# Antibody mutations against clostridial HPr

Target, the phosphocarrier protein HPr from Clostridia: MKTEKITLKNETGLHARPASEIVKIASKYQSTINLIVDGKTINAKSILNIMAAGIKSSTEIEIQCDGADEESAMKELLKAFENNFGE

Starting antibody Fv: VH: EVQLVESGGGLVQPGGSLRLSCVASGFTLSNYNMNWVRQAPGKGLEWLSYIFHIFDITYYADSVKGRFTISRDNAKNSMYLQMNSLRAEDTAVYYCVRQLGDGSRPRFSGGLDSWGQGTLVTVSS VL: DIVMTQSPLSLPVTPGEPASISCRSSQSFLNVAVILFDWYLQKPGQSPQLLIYLASKRASGVPDRFSGSGSGTDFTLKISRVEAEDVGVYYCMQSNDPYTFGQGTRLEIK

Predicted complex (target, then binder):
Amino acid sequence: MKTEKITLKNETGLHARPASEIVKIASKYQSTINLIVDGKTINAKSILNIMAAGIKSSTEIEIQCDGADEESAMKELLKAFENNFGE
Amino acid sequence: EVQLVESGGGLVQPGGSLRLSCVASGFTLSNYNMNWVRQAPGKGLEWLSYIFHIFDITYYADSVKGRFTISRDNAKNSMYLQMNSLRAEDTAVYYCVRQLGDGSRPRFSGGLDSWGQGTLVTVSS
Amino acid sequence: DIVMTQSPLSLPVTPGEPASISCRSSQSFLNVAVILFDWYLQKPGQSPQLLIYLASKRASGVPDRFSGSGSGTDFTLKISRVEAEDVGVYYCMQSNDPYTFGQGTRLEIK
Repeated sequence: MKTEKITLKNETGLHARPASEIVKIASKYQSTINLIVDGKTINAKSILNIMAAGIKSSTEIEIQCDGADEESAMKELLKAFENNFGE
Repeated sequence: EVQLVESGGGLVQPGGSLRLSCVASGFTLSNYNMNWVRQAPGKGLEWLSYIFHIFDITYYADSVKGRFTISRDNAKNSMYLQMNSLRAEDTAVYYCVRQLGDGSRPRFSGGLDSWGQGTLVTVSS
Repeated sequence: DIVMTQSPLSLPVTPGEPASISCRSSQSFLNVAVILFDWYLQKPGQSPQLLIYLASKRASGVPDRFSGSGSGTDFTLKISRVEAEDVGVYYCMQSNDPYTFGQGTRLEIK
């Protein structure tokens, strides 16, 4: 399992556009991918889970990838977060 | 008045294809997450797919992934299910279903609040 | 997939008496950010209708004799006073990953 912490930089939080980008990336991989916020688990392959969680700007997020392709999944997810999902 | 009307069901041979339609009235379909759910004769409910209200985000049950495709046409206020490589176990009543938006931002699931009457698909030689 | 197991599968009740239906999930929702859990009723010859969403919220038009509760793996639908119109098959559903229904509980008047 690969685990990395990152602080959400985009000003609007994880609304529909960044949520859709996370789902598109996560769904390419076989690994189980979760976002952990305040000890609560969010399924990163579910747009409904991400949107329902209502994650705000400046939130620390722990990304967990667990599976055969976990390193590739983590690299692409970290890149998307660092690029603020093109925002 | 919210209404969902499915059509396009019928008899089809195994390995065949069928396209189901769902026409919505009383609401703008593109503002809601939309779903397909089926019920085999005498059996329980099985969720098949949803399409998120914006972007091209879709999700499928493993039982139909790769064979079924959900889509929508906002100009016609309609949703579709393209069913390929049909099998006998796909025989069921197919429901078009709206997911409740509770008015919160971001939108999220408030339950499957509006169901059509269903359309019967029979896959048999 | 998350398996939802309902109990009982058949529930004969006398009108005016309470009824209770249990649903157990194969995975705990204790640590999820939002519990996406619903109850549905399918009356004879009809399409399903939403009763409860978010584990405990009544859908519009649902009488207050229906209530939902639960957390973790165990969820319950209660009907405080069963009426003849409550006959049908009750389904629980989770939509945390992906959507799965329970196998149904048939409520009948005895």

The modelled site combined helical target residues, including A16, R17, S20, I47, L48, M51 and A52, with a strand spanning K40 to N43. Heavy-chain loops covered the helical surface. Light-chain N31 and A33 formed backbone hydrogen bonds with target T41, while light-chain Y99 lay against target L48.

Numbering is sequential along each chain, rather than by an antibody convention. All structures and outcomes here are computed predictions, unverified by experiment. Each trial was compared with the incumbent, the best design up to that point.

## 1. Light-chain L30D

L30, in CDR-L1, hydrogen-bonded to target K40 through its backbone. The predicted affinity conferred by L30D roughly equalled that of the incumbent, the starting design. D30 kept the bond, which needed no particular side chain, and the added negative charge brought no evident benefit.

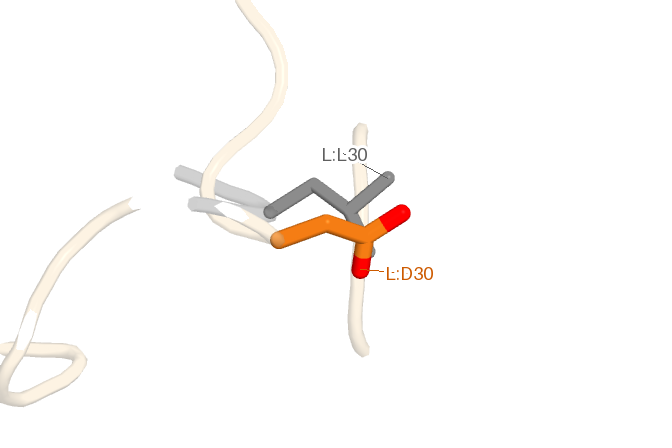
Light-chain L30D, with no target residue near enough to draw; close-ups show old side chains in gray, new ones in orange and target residues in blue. Dashes in these pictures mark polar contacts in a single prediction; the text follows the consensus of the predictions, so the two can differ.

## 2. Light-chain V32F

V32, in CDR-L1, only grazed target K40 and T41. With V32F, predicted binding held steady. The ring settled against target T41, but heavy-chain I57 lost target K24, and light-chain N96 exchanged its backbone bond to target N49 for a side-chain one. These small shifts may have balanced out.

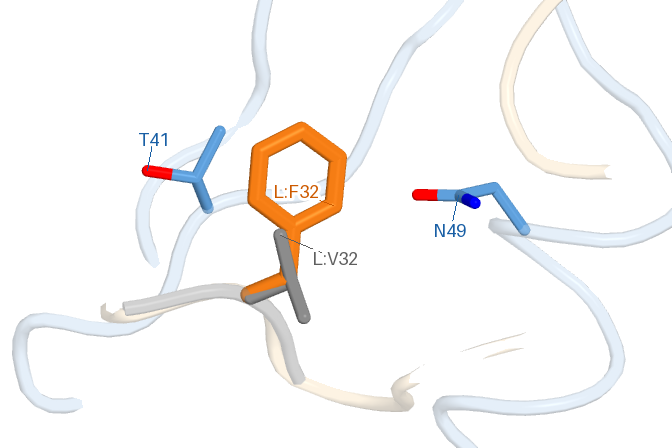
Light-chain V32F with target T41 and N49.

## 3. Heavy-chain P106L

P106, in CDR-H3, rested against target M51. The P106L variant was predicted to bind about as well as the incumbent. Leucine merely brushed target H15 and M51, while light-chain N96 gained a hydrogen bond to target N49. Proline's rigidity and packing appeared dispensable.

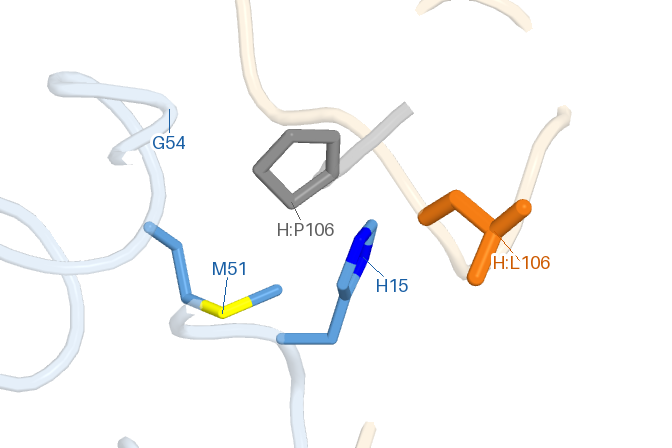
Heavy-chain P106L with target H15, M51 and G54.

## 4. Light-chain L30Y

Tyrosine replaced L30, whose backbone bonded to target K40. Predicted binding after L30Y was about the same. Y30 made no lasting contact, and heavy-chain I54 and I57 lost target A16 and K24, respectively. Together with L30D, this suggested that position 30 contributed little.

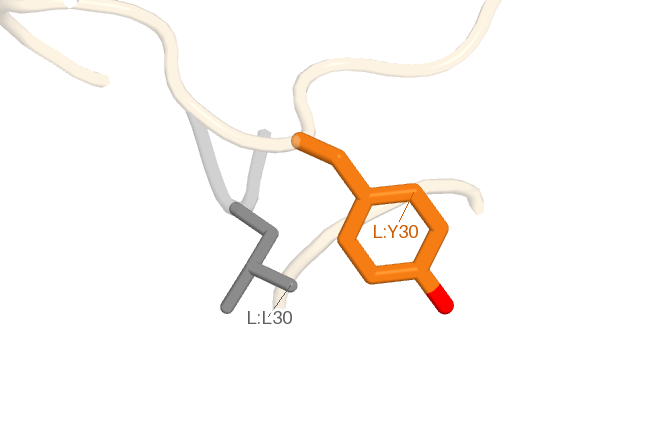
Light-chain L30Y, with no target residue near enough to draw.

## 5. Light-chain V34P

V34, in CDR-L1, packed against target A52. V34P underperformed the incumbent in predicted binding and was dropped. The complex could not be modelled reliably, leaving no contacts to interpret. Proline restricts the backbone and lacks an amide hydrogen, so it may have distorted the loop that paired with target T41.

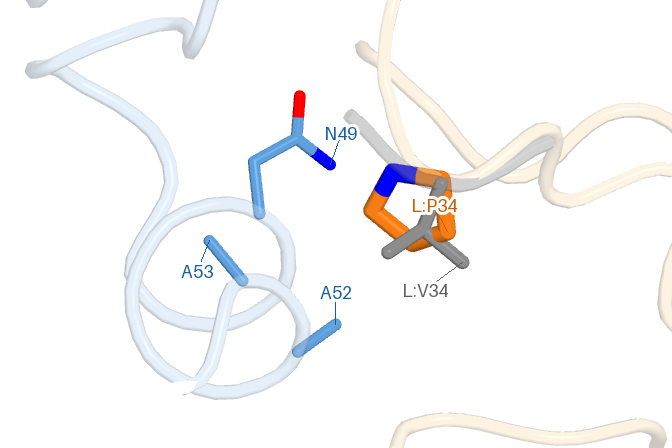
Light-chain V34P with target N49, A52 and A53.

## 6. Heavy-chain R105L

R105, in CDR-H3, had no persistent target contact. Against the incumbent, R105L was predicted to be about equivalent. Leucine also stayed unengaged, suggesting that the charge was unimportant. Light-chain L36 gained target L48, while heavy-chain F52, F55 and I57 each lost some packing.

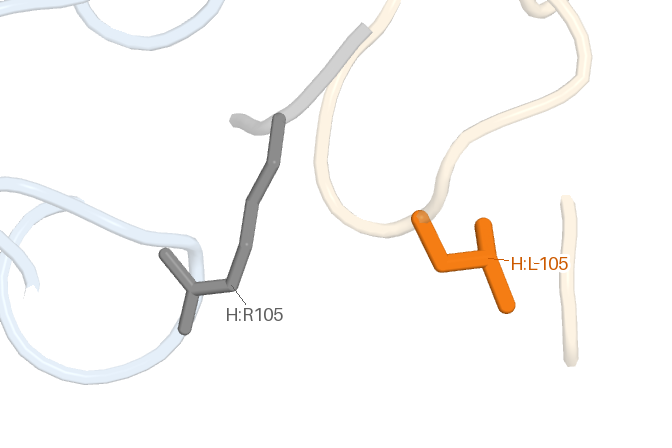
Heavy-chain R105L, with the old binder overlaid on the new pose and no target residue near enough to draw.

## 7. Heavy-chain F52I

F52, in CDR-H2, lay against target I47 and L48. The affinity computed for F52I was close to the incumbent's. The smaller isoleucine kept only I47, but light-chain L36 picked up target L48, possibly compensating. A hydrophobic side chain without a ring seemed sufficient here.

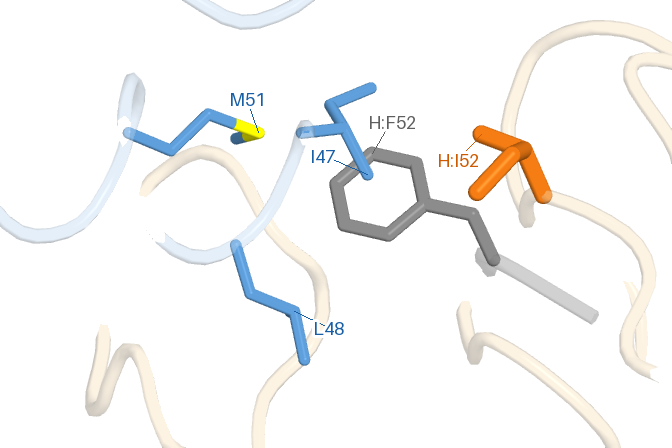
Heavy-chain F52I with target I47, L48 and M51.

## 8. Heavy-chain R105T

Threonine replaced R105, which had no regular partner on the target. With R105T, predicted binding again held level. T105 found no partner either, although light-chain L36 gained target N49. Charged, hydrophobic and small polar residues had fared alike, as expected outside the interface.

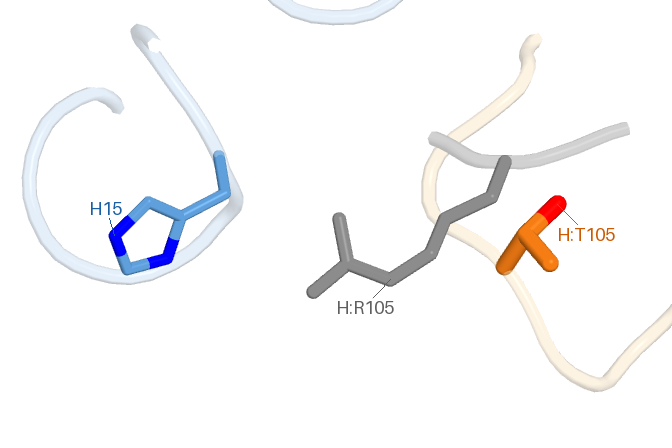
Heavy-chain R105T with target H15.

## 9. Heavy-chain F108W

F108, in CDR-H3, packed against target A52. The F108W variant was modelled as binding about equally well. Tryptophan contacted target M51 instead, so the larger ring apparently traded one hydrophobic contact for another. The starting design remained the incumbent.

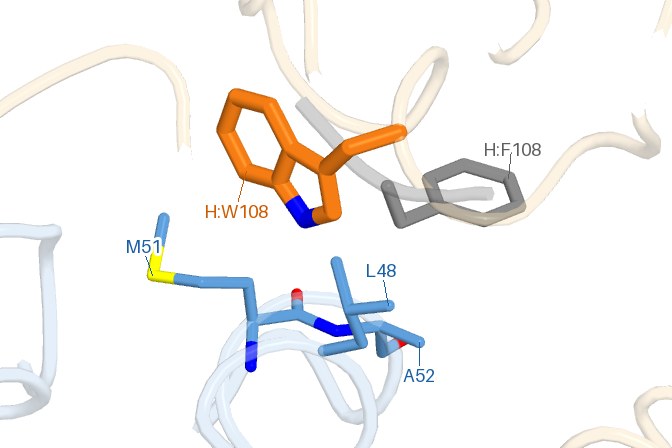
Heavy-chain F108W with target L48, M51 and A52.

## 10. Heavy-chain F108Y

This mutation added a hydroxyl to F108, the ring resting on target A52. Predicted binding after F108Y was stronger, and the variant became the incumbent.

Y108 covered target L48, M51 and A52 together. No hydrogen bond appeared for the hydroxyl, so the gain probably came from a better-seated ring. Tryptophan had not achieved that coverage, suggesting that shape mattered more than bulk.

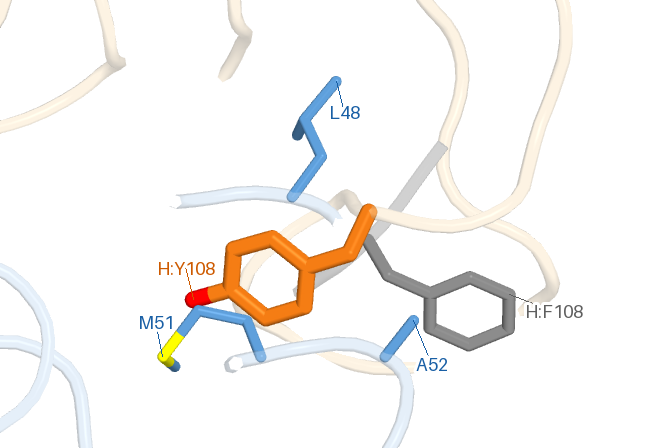
Heavy-chain F108Y with target L48, M51 and A52.

## 11. Light-chain N96Q

In the new incumbent, N96 of CDR-L3 hydrogen-bonded through its backbone to target N43. N96Q outperformed that design in predicted binding and was carried forward with heavy-chain F108Y.

The Q96 backbone bonded to both target N43 and N49. Light-chain L36 gained packing on target N49, and heavy-chain Y59 both packed against target I47 and hydrogen-bonded to its backbone. Glutamine retained the amide but added a methylene, which may have let both chains settle more closely.

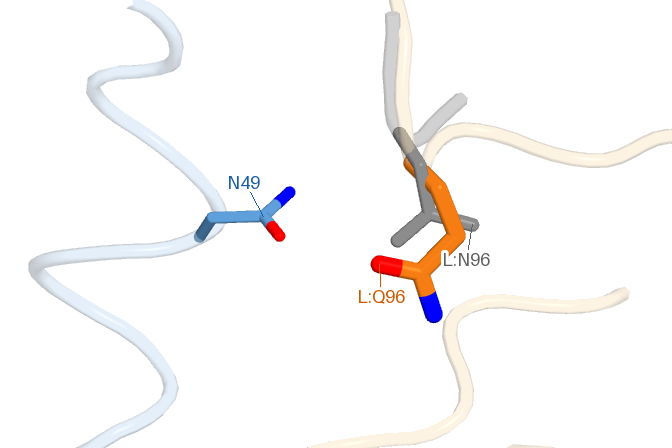
Light-chain N96Q with target N49.

## 12. Heavy-chain D56E

D56, in CDR-H2, made only glancing contact with target K24. Compared with the incumbent, D56E came out about equivalent in predicted binding and was not kept. Although longer, glutamate formed no stable salt bridge or other target contact, perhaps remaining in solvent.

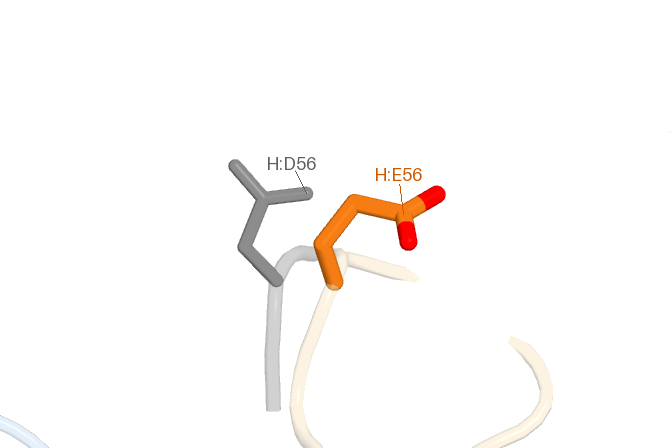
Heavy-chain D56E, with no target residue near enough to draw.

## 13. Light-chain D97R

D97, in CDR-L3, lightly touched target N43. The predicted affinity conferred by D97R trailed the incumbent's, and the mutation was discarded. Arginine hydrogen-bonded to target N34 and packed against target N43, so the contacts did not explain the decline. Positive charge, or the cost of ordering a long side chain, may have outweighed them.

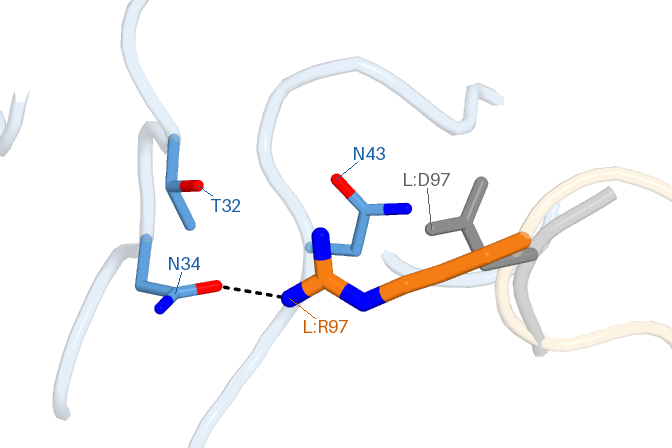
Light-chain D97R with target T32, N34 and N43.

## 14. Light-chain V34W

Tryptophan replaced V34, which sat against target A52. With V34W, predicted binding deteriorated sharply, and the incumbent stood.

W34 still packed on target A52 and added a hydrogen bond to its backbone, while heavy-chain F52 gained target L48. However, light-chain A33 lost target I42, and light-chain L36 and Q96 lost their packing and backbone bond, respectively, to target N49. The bulky ring probably displaced its neighbours. Like proline, it pointed to a position with little tolerance for altered geometry.

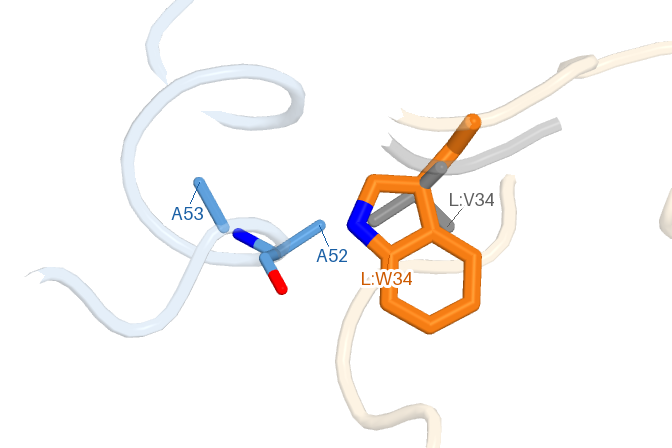
Light-chain V34W with target A52 and A53.

## 15. Light-chain S95A

S95, in CDR-L3, skimmed target N49. The S95A variant was predicted to bind better and became the incumbent, retaining both earlier gains. Alanine touched N49 just as lightly, so the contacts offered no explanation. Removing a poorly satisfied hydroxyl might have favored the bound loop conformation.

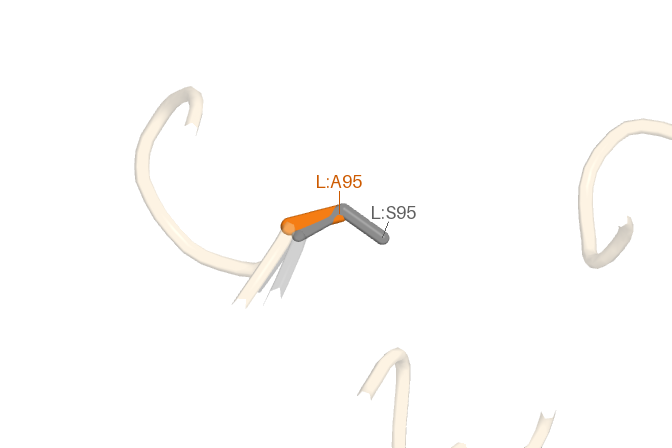
Light-chain S95A, with no target residue near enough to draw.

## 16. Light-chain D97N

D97, at the fringe of target N43, was replaced by its neutral amide counterpart. Predicted binding after D97N was about the same, and the incumbent stayed. N97 kept the faint contact. The negative charge thus seemed unnecessary, and arginine's penalty more likely reflected its size or positive charge.

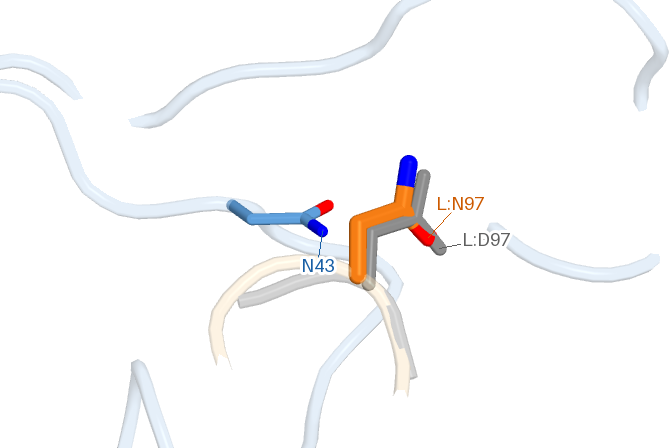
Light-chain D97N with target N43.

## The final design

The best design combined heavy-chain F108Y with light-chain N96Q and S95A. It was predicted to bind far better than the start, with a confidently modelled interface.

Final sequence: VH: EVQLVESGGGLVQPGGSLRLSCVASGFTLSNYNMNWVRQAPGKGLEWLSYIFHIFDITYYADSVKGRFTISRDNAKNSMYLQMNSLRAEDTAVYYCVRQLGDGSRPRYSGGLDSWGQGTLVTVSS VL: DIVMTQSPLSLPVTPGEPASISCRSSQSFLNVAVILFDWYLQKPGQSPQLLIYLASKRASGVPDRFSGSGSGTDFTLKISRVEAEDVGVYYCMQAQDPYTFGQGTRLEIK

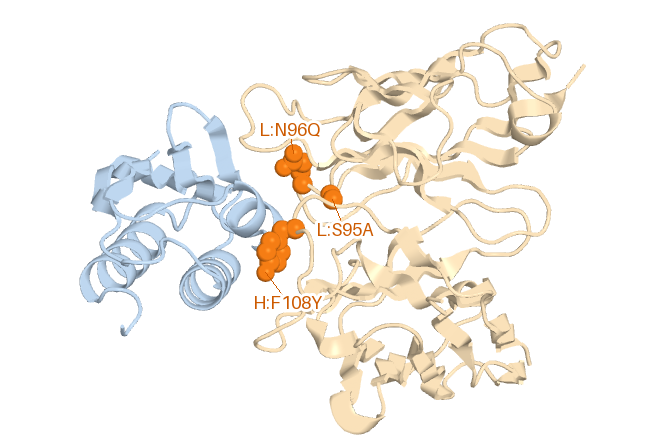
The final complex, with the target in pale blue, the binder in pale orange and side chains differing from the start as orange spheres.

## What this target wants from a binder

The predictions favored aromatic and aliphatic coverage of target I47, L48, M51 and A52. Tyrosine at heavy-chain 108 spanned the last three, supported by heavy-chain Y50 and F52 and light-chain L36 and Y99. Heavy-chain F55 and I57 extended the packing toward target A16, R17 and S20. Of these supporting residues, only F52 was varied, and it tolerated isoleucine.

Hydrogen bonds bordered this patch. Light-chain N31 and A33 paired with the target T41 backbone, and heavy-chain Y59 bonded to the backbone of target K45 and I47. Glutamine was favored at light-chain 96, engaging target N43 and N49, with alanine beside it at 95.

The predictions favored keeping compact valine at light-chain 34 and aspartate or asparagine at light-chain 97. Mutations at light-chain 30 and 32 and heavy-chain 56, 105 and 106 made little difference. The substitutions to avoid were proline or tryptophan at light-chain 34 and arginine at light-chain 97, the latter two despite their new hydrogen bonds.